Design review of an antibody Fv against a putative pre-16S rRNA nuclease

An arginine on a loop of the target, contacted by both antibody chains, was the most distinctive residue of this site. The target was a putative pre-16S rRNA nuclease from the Parcubacteria group. All structures and binding effects described here were computed rather than measured, and may be mistaken.

Target sequence: MKYLGIDYGAKRIGTAISDKDGRIAFPHRVIPNSRDAASRVARLVAEEHIAAIVIGDTRAVSGAANPVTKEAEEFAKRISAHTDIPVTRVWEAWSSIESTRYTEGAKNDASAAAIILQRFLDMRGGSVE

Starting Fv: VH: EVQLVESGGGLVQPGGSLRLSCAASGFNLNLFDINWVRQAPGKGLEWVSWIFLLTGDIYYADSVKGRFTISRDNAKNSLSLQMNSLRDEDTAVYYCARIGADADDDDSMVWGQGTTVTVSS VL: DIQMTQSPSSVSASVGDRVTITCRASQGIYYNVAWYQQKPGKAPKFLIYAADDLASGVPSRFSGSGSGTDFTLTISSLQPEDFATYYCLQEYSDPLTFGGGTKVEIK

Structure prediction before any mutation:
């Protein structure tokens, strides 16, 4: 099954797409975080035949009562209203060490989306379901 | 190539009706937000409405809500804007457009040439 | 509705001048501003999205900046083809709203 990974940001939203077997994530494109962003995700789902979405926020921090996470959750709800496929949220807090390592490795939003998606795919034991 | 072409403009009396059409070519109309934007003579741009056919979402500006209806033309890659109860302030050039950038696509922004609506006694 | 206050309404400039145009949103809209150029009798032409990202094919003398409520379009060295009216647009929420426009005229 083909996955779409999303890295939510206040300015830009990074996207990544897996192979058809859901094993390897590839950076795809960056879209503006504008009022039509959920429509653009719905278009990408239709064009690329996506079966599931994974959405995260690489700027989330441990223990925060916080700000970008609320907006990311609202975006996830808008995506769910625009598509009939599952949307999995992965913005739980990261350890300080993981947060630092993750942000240092991501130079653009599409690469960050690929990291989010790849981590999700690896944690499932390789996508055989 | 990617194009939008408006038609159906003309002269109409206050209180009258007019139907504009927006014909798309080179892309699947269902996959994009399509907007109507108008510009009164010597004035700035004013957004009128949009539709996203994939989800069925439609939104109208307050100035036209209840009087204008956007819909898809059957069996065609086109949209209509039905304008009822027209007023002097509806006089404008009407554009249909794909608004919103795609950073990786040279065809991201598409505006039609515009069609002129004149509401006058 | 989000109001976009654009200034100045017009500017007279010479080829080679730096031109700066501003828009202020009535509430925070993050980076959700686009900039358009329009010449008489023509549809608007897309220049900038997400406040500072240059659209494909737009000359590098155009640049955008800002976030939150205050946004700027800059033309670093005005060219003959840049005499036009410029509009900002907020893309944060419906209804979409344009600024009032800035007419850039030859001095």
């Amino acid at each position: 099954m083909k996955y779409l990974g999303i890295d939510y940001g206040a300015k830009r939203i990074g996207t990544a797409i897996s192979d058809k077997d859901g094993r390897i994530a590839f950076p795809h494109r960056v879209i503006p975080n504008s009022r039509d962003a959920a429509s653009r995700v719905a278009r990408l789902v239709a064009e690329e035949h996506i079966a599931a979405i994974v959405i995260g926020d690489t700027r989330a921090v441990s223990g925060a009562a916080n700000p970008v996470t609320k907006e990311a959750e609202e975006f996830a709800k808008r995506i769910s209203a625009h598509t009939d496929i599952p949307v999995t949220r992965v913005w739980e807090a990261w350890s300080s060490i993981e947060s630092t390592r993750y942000t240092e490795g991501a130079k653009n939003d599409a690469s960050a989306a690929a990291i989010i998606l790849q981590r999700f795919l690896d944690m499932r034991g390789g996508s055989v379901e | 190539e990617v194009q939008l072409v408006e038609s159906g403009g003309g002269l109409v009396q206050p209180g009258g009706s007019l139907r504009l059409s927006c014909a798309a070519s080179g892309f699947n109309l269902n996959l994009f937000d399509i907007n109507w934007v108008r510009q009164a003579p010597g004035k700035g741009l004013e957004w009128v409405s949009w539709i996203f056919l994939l989800t069925g979402d439609i939104y109208y500006a307050d100035s036209v809500k209840g009087r204008f209806t956007i819909s898809r033309d059957n069996a065609k890659n086109s949209l209509s804007l039905q304008m009822n109860s027209l007023r002097d302030e509806d006089t404008a050039v009407y554009y249909c457009a794909r608004i919103g950038a795609d950073a990786d696509d040279d065809d991201s922004m598409v505006w039609g040439q515009g069609t002129t609506v004149t509401v006058s006694s | 509705d989000i109001q976009m206050t654009q200034s100045p309404s017009s500017v007279s400039a010479s080829v080679g001048d730096r031109v700066t145009i501003t828009c202020r949103a009535s509430q925070g809209i993050y980076y959700n501003v686009a900039w358009y150029q329009q010449k008489p009798g023509k549809a608007p032409k897309f220049l900038i999205y997400a406040a500072d990202d240059l659209a494909s094919g737009v000359p590098s003398r155009f640049s955008g900046s800002g976030s939150g409520t205050d946004f700027t379009l800059t033309i670093s060295s005005l060219q003959p083809e840049d005499f036009a009216t410029y509009y900002c647009l907020q893309e944060y929420s419906d209804p979409l709203t344009f600024g009032g426009g800035t007419k850039v005229e030859i001095k």

Antibody residues carry H: for the heavy chain or L: for the light chain, numbered sequentially along each, while target residues have no prefix. In the starting model that arginine, R35, lay against H:W50 and L:L96 and formed salt bridges with H:D33 and L:D94. The wider site was also rich in basic residues, including K11, R12, R29, R40 and R43. In each round, a script chose a replacement and applied it to the best design so far.

1. L:Y31R, in CDR-L1, was predicted to impair binding severely. The tyrosine had rested against K11 in a target loop, and with arginine there the antibody could not be placed reliably. An aromatic ring can lie along the carbon chain of a lysine, so the replacement probably gave up useful packing while bringing like charges together. The starting design was kept.

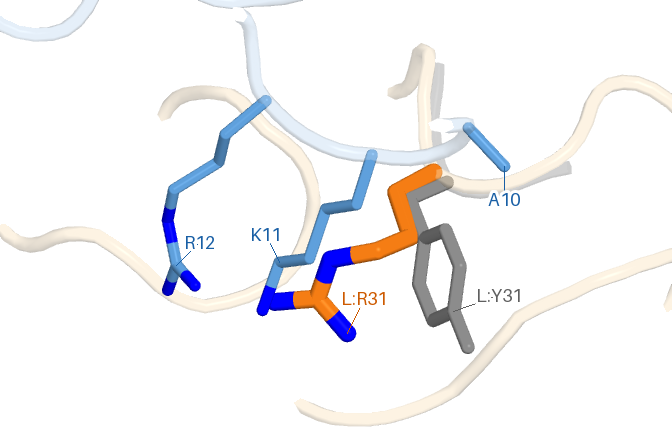
L:Y31R laid onto the earlier design's pose, with the old side chain in gray, the new one in orange and target residues A10, K11 and R12 in blue. Only one of the repeated predictions is pictured each time, with dashes for its possible hydrogen bonds; a bond that most other predictions lack is treated as absent in the text.

2. H:A103L, in CDR-H3, was predicted to be harmless but no improvement. Alanine had only grazed V30, whereas leucine lay against the strand residues R12 and V30 and made a main-chain hydrogen bond with the backbone of V30. Nearby, the backbone of H:A101 lost its hydrogen bond to R40. The gains and the loss may have cancelled out, and alanine stayed.

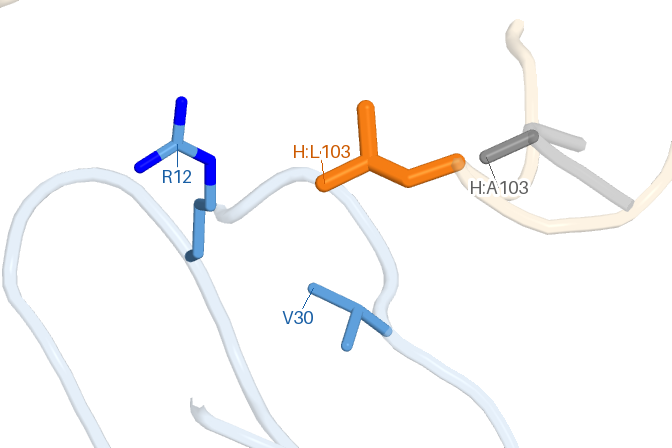
H:A103L with target residues R12 and V30.

3. H:A101D, also in CDR-H3, was predicted to be harmful. Aspartate preserved the backbone hydrogen bond that alanine had made to R40, added a salt bridge to that arginine and touched P32. However, neighbouring H:G100 lost its own backbone hydrogen bond to R40. A disturbed loop, or the cost of stripping water from a carboxylate, may have outweighed the new charge pair. The replacement was dropped.

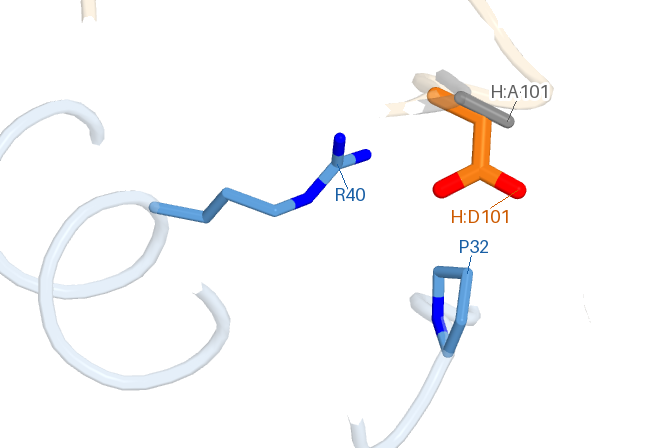
H:A101D with target residues P32 and R40.

4. L:Y49L, in the light-chain framework, was predicted to be very harmful. Tyrosine had packed against P32, and the leucine variant gave no dependable model of the complex. Proline rings often sit well on flat aromatic faces, which a shorter, branched leucine presumably could not imitate despite being hydrophobic. Tyrosine was retained.

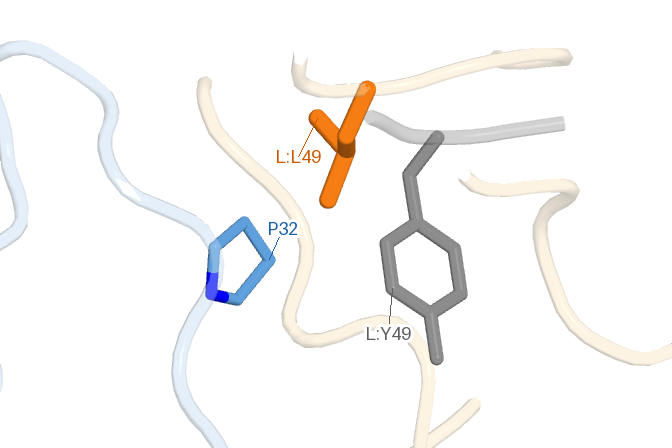
L:Y49L with target residue P32.

5. L:Y30R, in CDR-L1, was predicted to improve binding. Tyrosine had leaned on the helical residue E71 and hydrogen-bonded to it. Arginine instead made a hydrogen bond to the backbone of N33, in the loop bearing R35. A better hold on that loop may explain the gain, perhaps helped by a positive charge near the acidic E71. This variant became the best design so far.

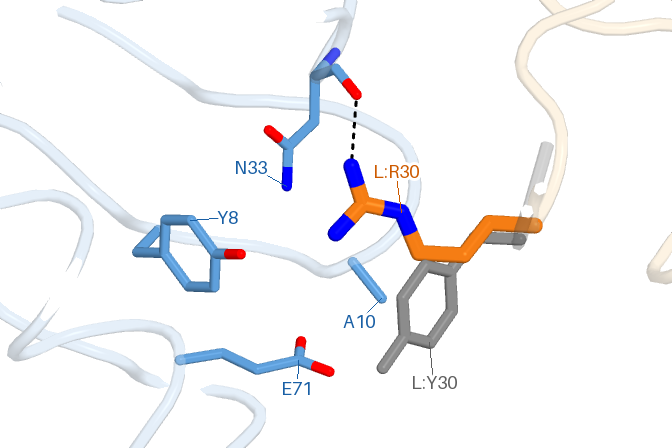
L:Y30R with target residues Y8, A10, N33 and E71.

6. H:F32Y, in CDR-H1, left predicted binding about where it was. Phenylalanine and tyrosine both lay against R43 on a target helix, and the added hydroxyl found no new partner. The shared ring seemed to be what this contact used, and the replacement was not carried forward.

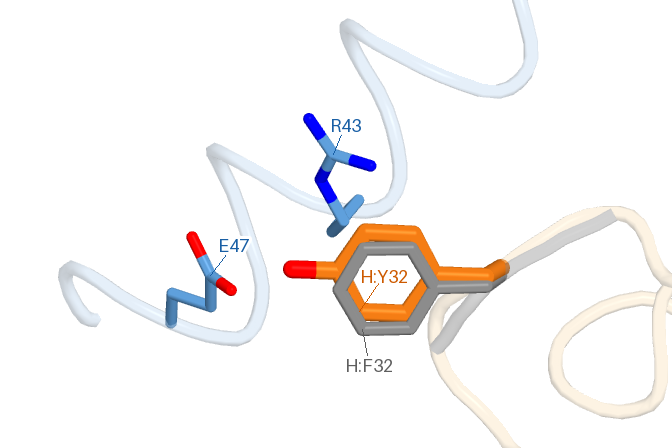
H:F32Y with target residues R43 and E47.

7. L:N32Y, in CDR-L1, was predicted to impair binding greatly. Asparagine had hydrogen-bonded to the backbone of N33 and fitted against S34. With tyrosine, the binding arrangement was too uncertain to assign contacts. The large ring probably could neither fit so close to the target loop nor reproduce the small amide's hydrogen bond. Asparagine stayed.

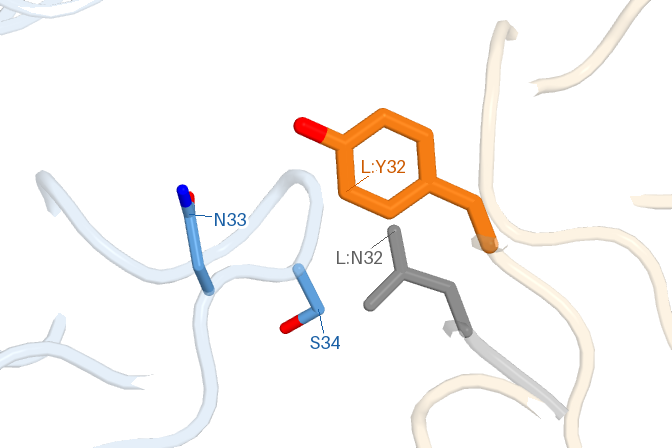
L:N32Y with target residues N33 and S34.

8. H:L54D, in CDR-H2, was predicted to be harmful. Leucine had covered A42 on the helix, while aspartate made no lasting contact with the target. New packing elsewhere, between L:A50 and K11, did not make up the difference. Although R43 was nearby, the immediate partner here was an alanine methyl group, which likely suited a nonpolar side chain better than a charged one. Leucine was kept.

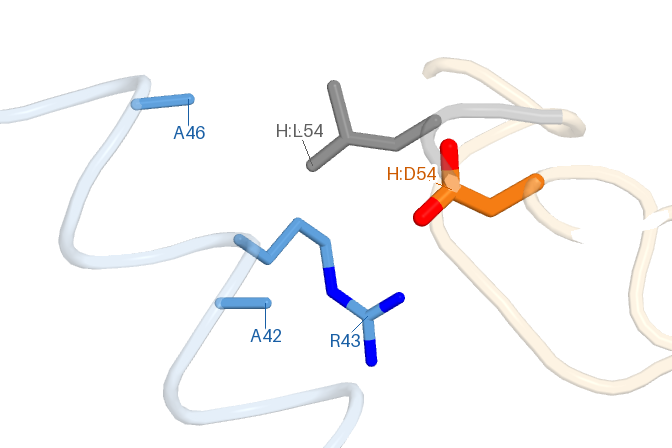
H:L54D with target residues A42, R43 and A46.

9. L:D94I, in CDR-L3, was predicted to be severely harmful. Aspartate had formed a salt bridge with R35, and the isoleucine variant could not be positioned on the target with any certainty. Isoleucine offers neither charge nor side-chain hydrogen bonds, so it probably left the arginine short of a polar partner within the interface. The replacement was discarded.

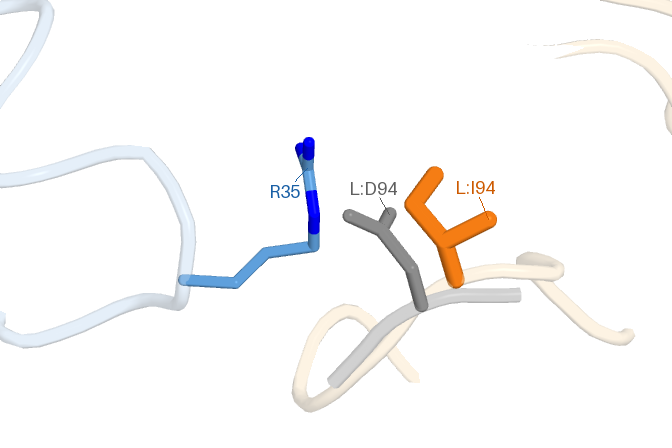
L:D94I with target residue R35.

10. H:D33E, in CDR-H1, was predicted to improve binding greatly. Like aspartate, glutamate formed a salt bridge with R35 and sat near the negative charge of D36. It also reached S39 on the helix, adding a hydrogen bond and packing, while L:D94 gained packing against R35. The extra methylene apparently let one side chain link the loop and the helix, and may have tightened the fit around the arginine. The best design so far now carried L:Y30R + H:D33E.

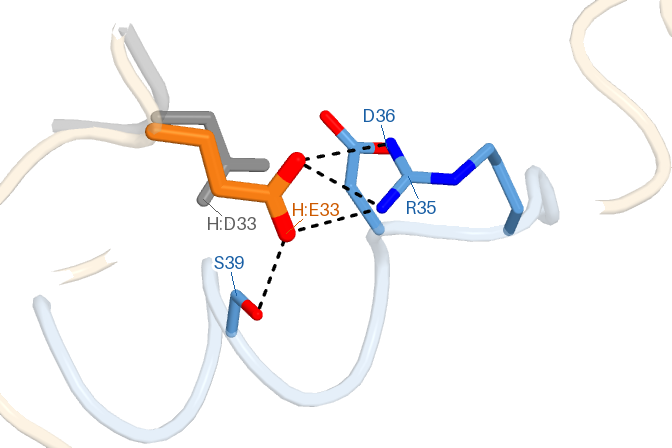
H:D33E with target residues R35, D36 and S39.

11. L:E91Q, in CDR-L3, was predicted to be harmless, with no clear benefit. Both residues hydrogen-bonded through their main chain to the main chain of R35. That bond did not involve the side chain, which probably explains why removing the charge mattered so little. Glutamate remained.

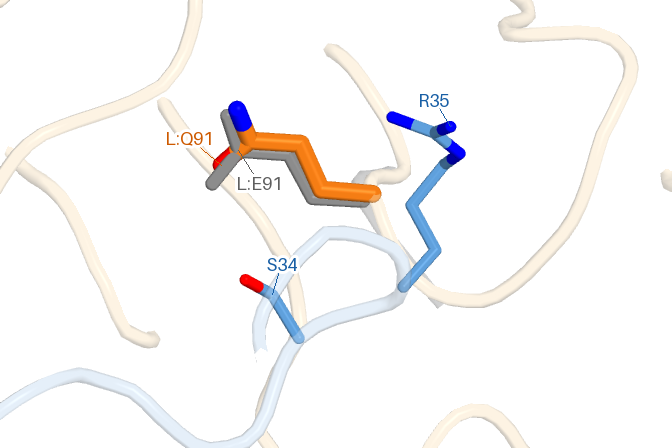
L:E91Q with target residues S34 and R35.

12. H:F32Y, tried this time beside H:E33, was again predicted to be neutral. Either ring packed against R43, as in round 6. Lengthening the neighbouring CDR-H1 residue had apparently created no use for the hydroxyl, and phenylalanine was kept.

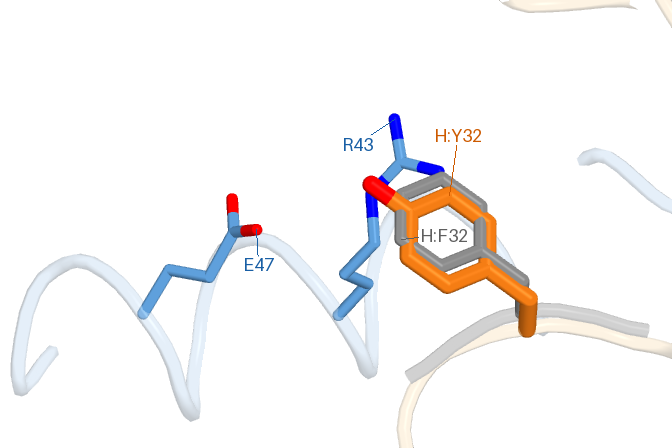
H:F32Y in round 12, with target residues R43 and E47.

13. H:I99L, in CDR-H3, made no appreciable difference to predicted binding. Isoleucine and leucine each had only marginal contact with D36 and R40. Moving the branch point of a nonpolar side chain likely changed little of the surface that met the target. Isoleucine stayed.

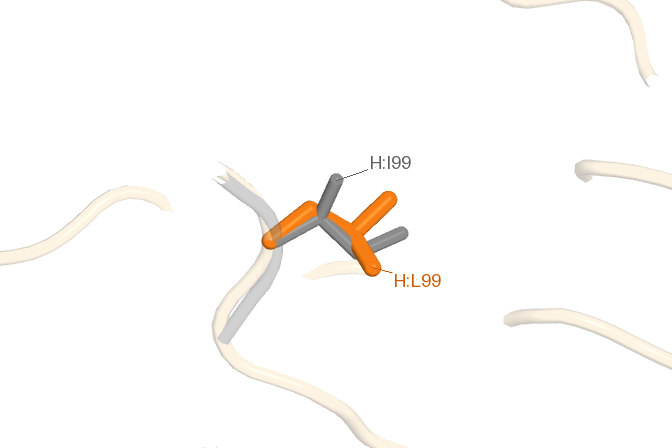
H:I99L, with no target residue close enough to be drawn.

14. L:D53E, in CDR-L2, was predicted to be harmless without being helpful. Both acids formed a salt bridge with the strand residue R12. Unlike the same lengthening in round 10, this one reached no additional partner, suggesting that extra length paid only where it made a new contact. Aspartate was retained.

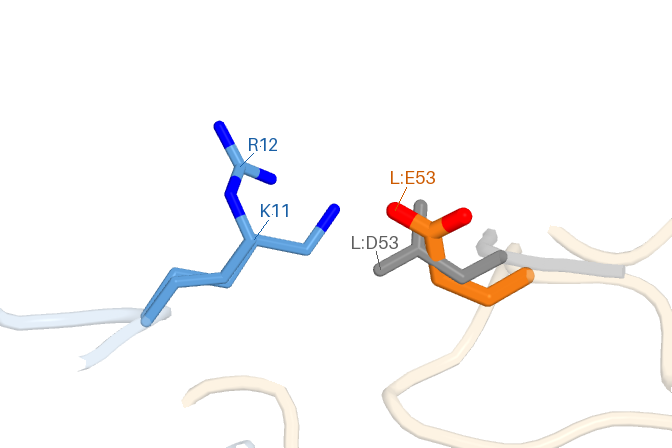
L:D53E with target residues K11 and R12.

The best design overall was L:Y30R + H:D33E, which was predicted to bind far better than the starting Fv and had a confidently modelled interface. In this final model, L:R30 formed a salt bridge with E71 as well as its hydrogen bond to the N33 backbone.

Final Fv: VH: EVQLVESGGGLVQPGGSLRLSCAASGFNLNLFEINWVRQAPGKGLEWVSWIFLLTGDIYYADSVKGRFTISRDNAKNSLSLQMNSLRDEDTAVYYCARIGADADDDDSMVWGQGTTVTVSS VL: DIQMTQSPSSVSASVGDRVTITCRASQGIRYNVAWYQQKPGKAPKFLIYAADDLASGVPSRFSGSGSGTDFTLTISSLQPEDFATYYCLQEYSDPLTFGGGTKVEIK

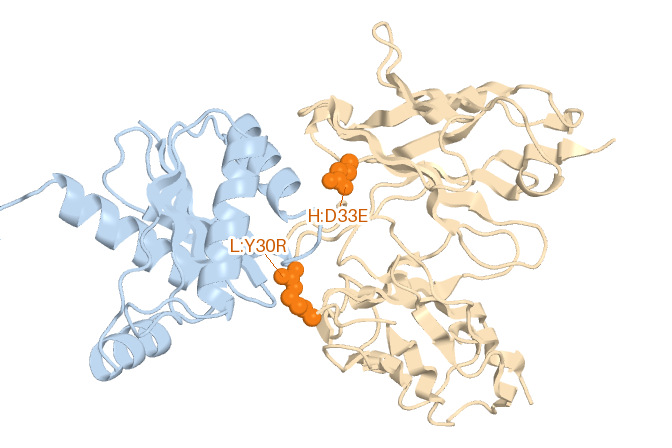
The whole final complex, with the target in pale blue, the binder in pale orange and the side chains of L:Y30R + H:D33E as orange spheres.

The predictions favored a binder built around R35 and its loop. That meant acids at H:33 and L:94, with glutamate preferred at H:33, where it also reached S39. H:W50 and L:L96 supplied packing around the arginine, though neither was varied. Along the same loop, the predictions preferred arginine to tyrosine at L:30 and the compact asparagine to tyrosine at L:32, with both preferred residues bonding to the N33 backbone.

Around this centre, the models favored aromatic rings at L:31 against K11 and at L:49 against P32, and a nonpolar side chain at H:54 over A42, although only one alternative was tried at each. They accepted phenylalanine or tyrosine at H:32, either acid at L:53, and the replacements tried at L:91, H:99 and H:103.

The predictions argued against arginine facing K11, leucine in place of the ring on P32, bulk at L:32 and a nonpolar residue at L:94. Nor did they reward adding acids simply because the site was basic, since aspartate was disfavored at both H:54 and H:101. They most favored keeping the charge pairs around R35 while extending a side chain to a further partner.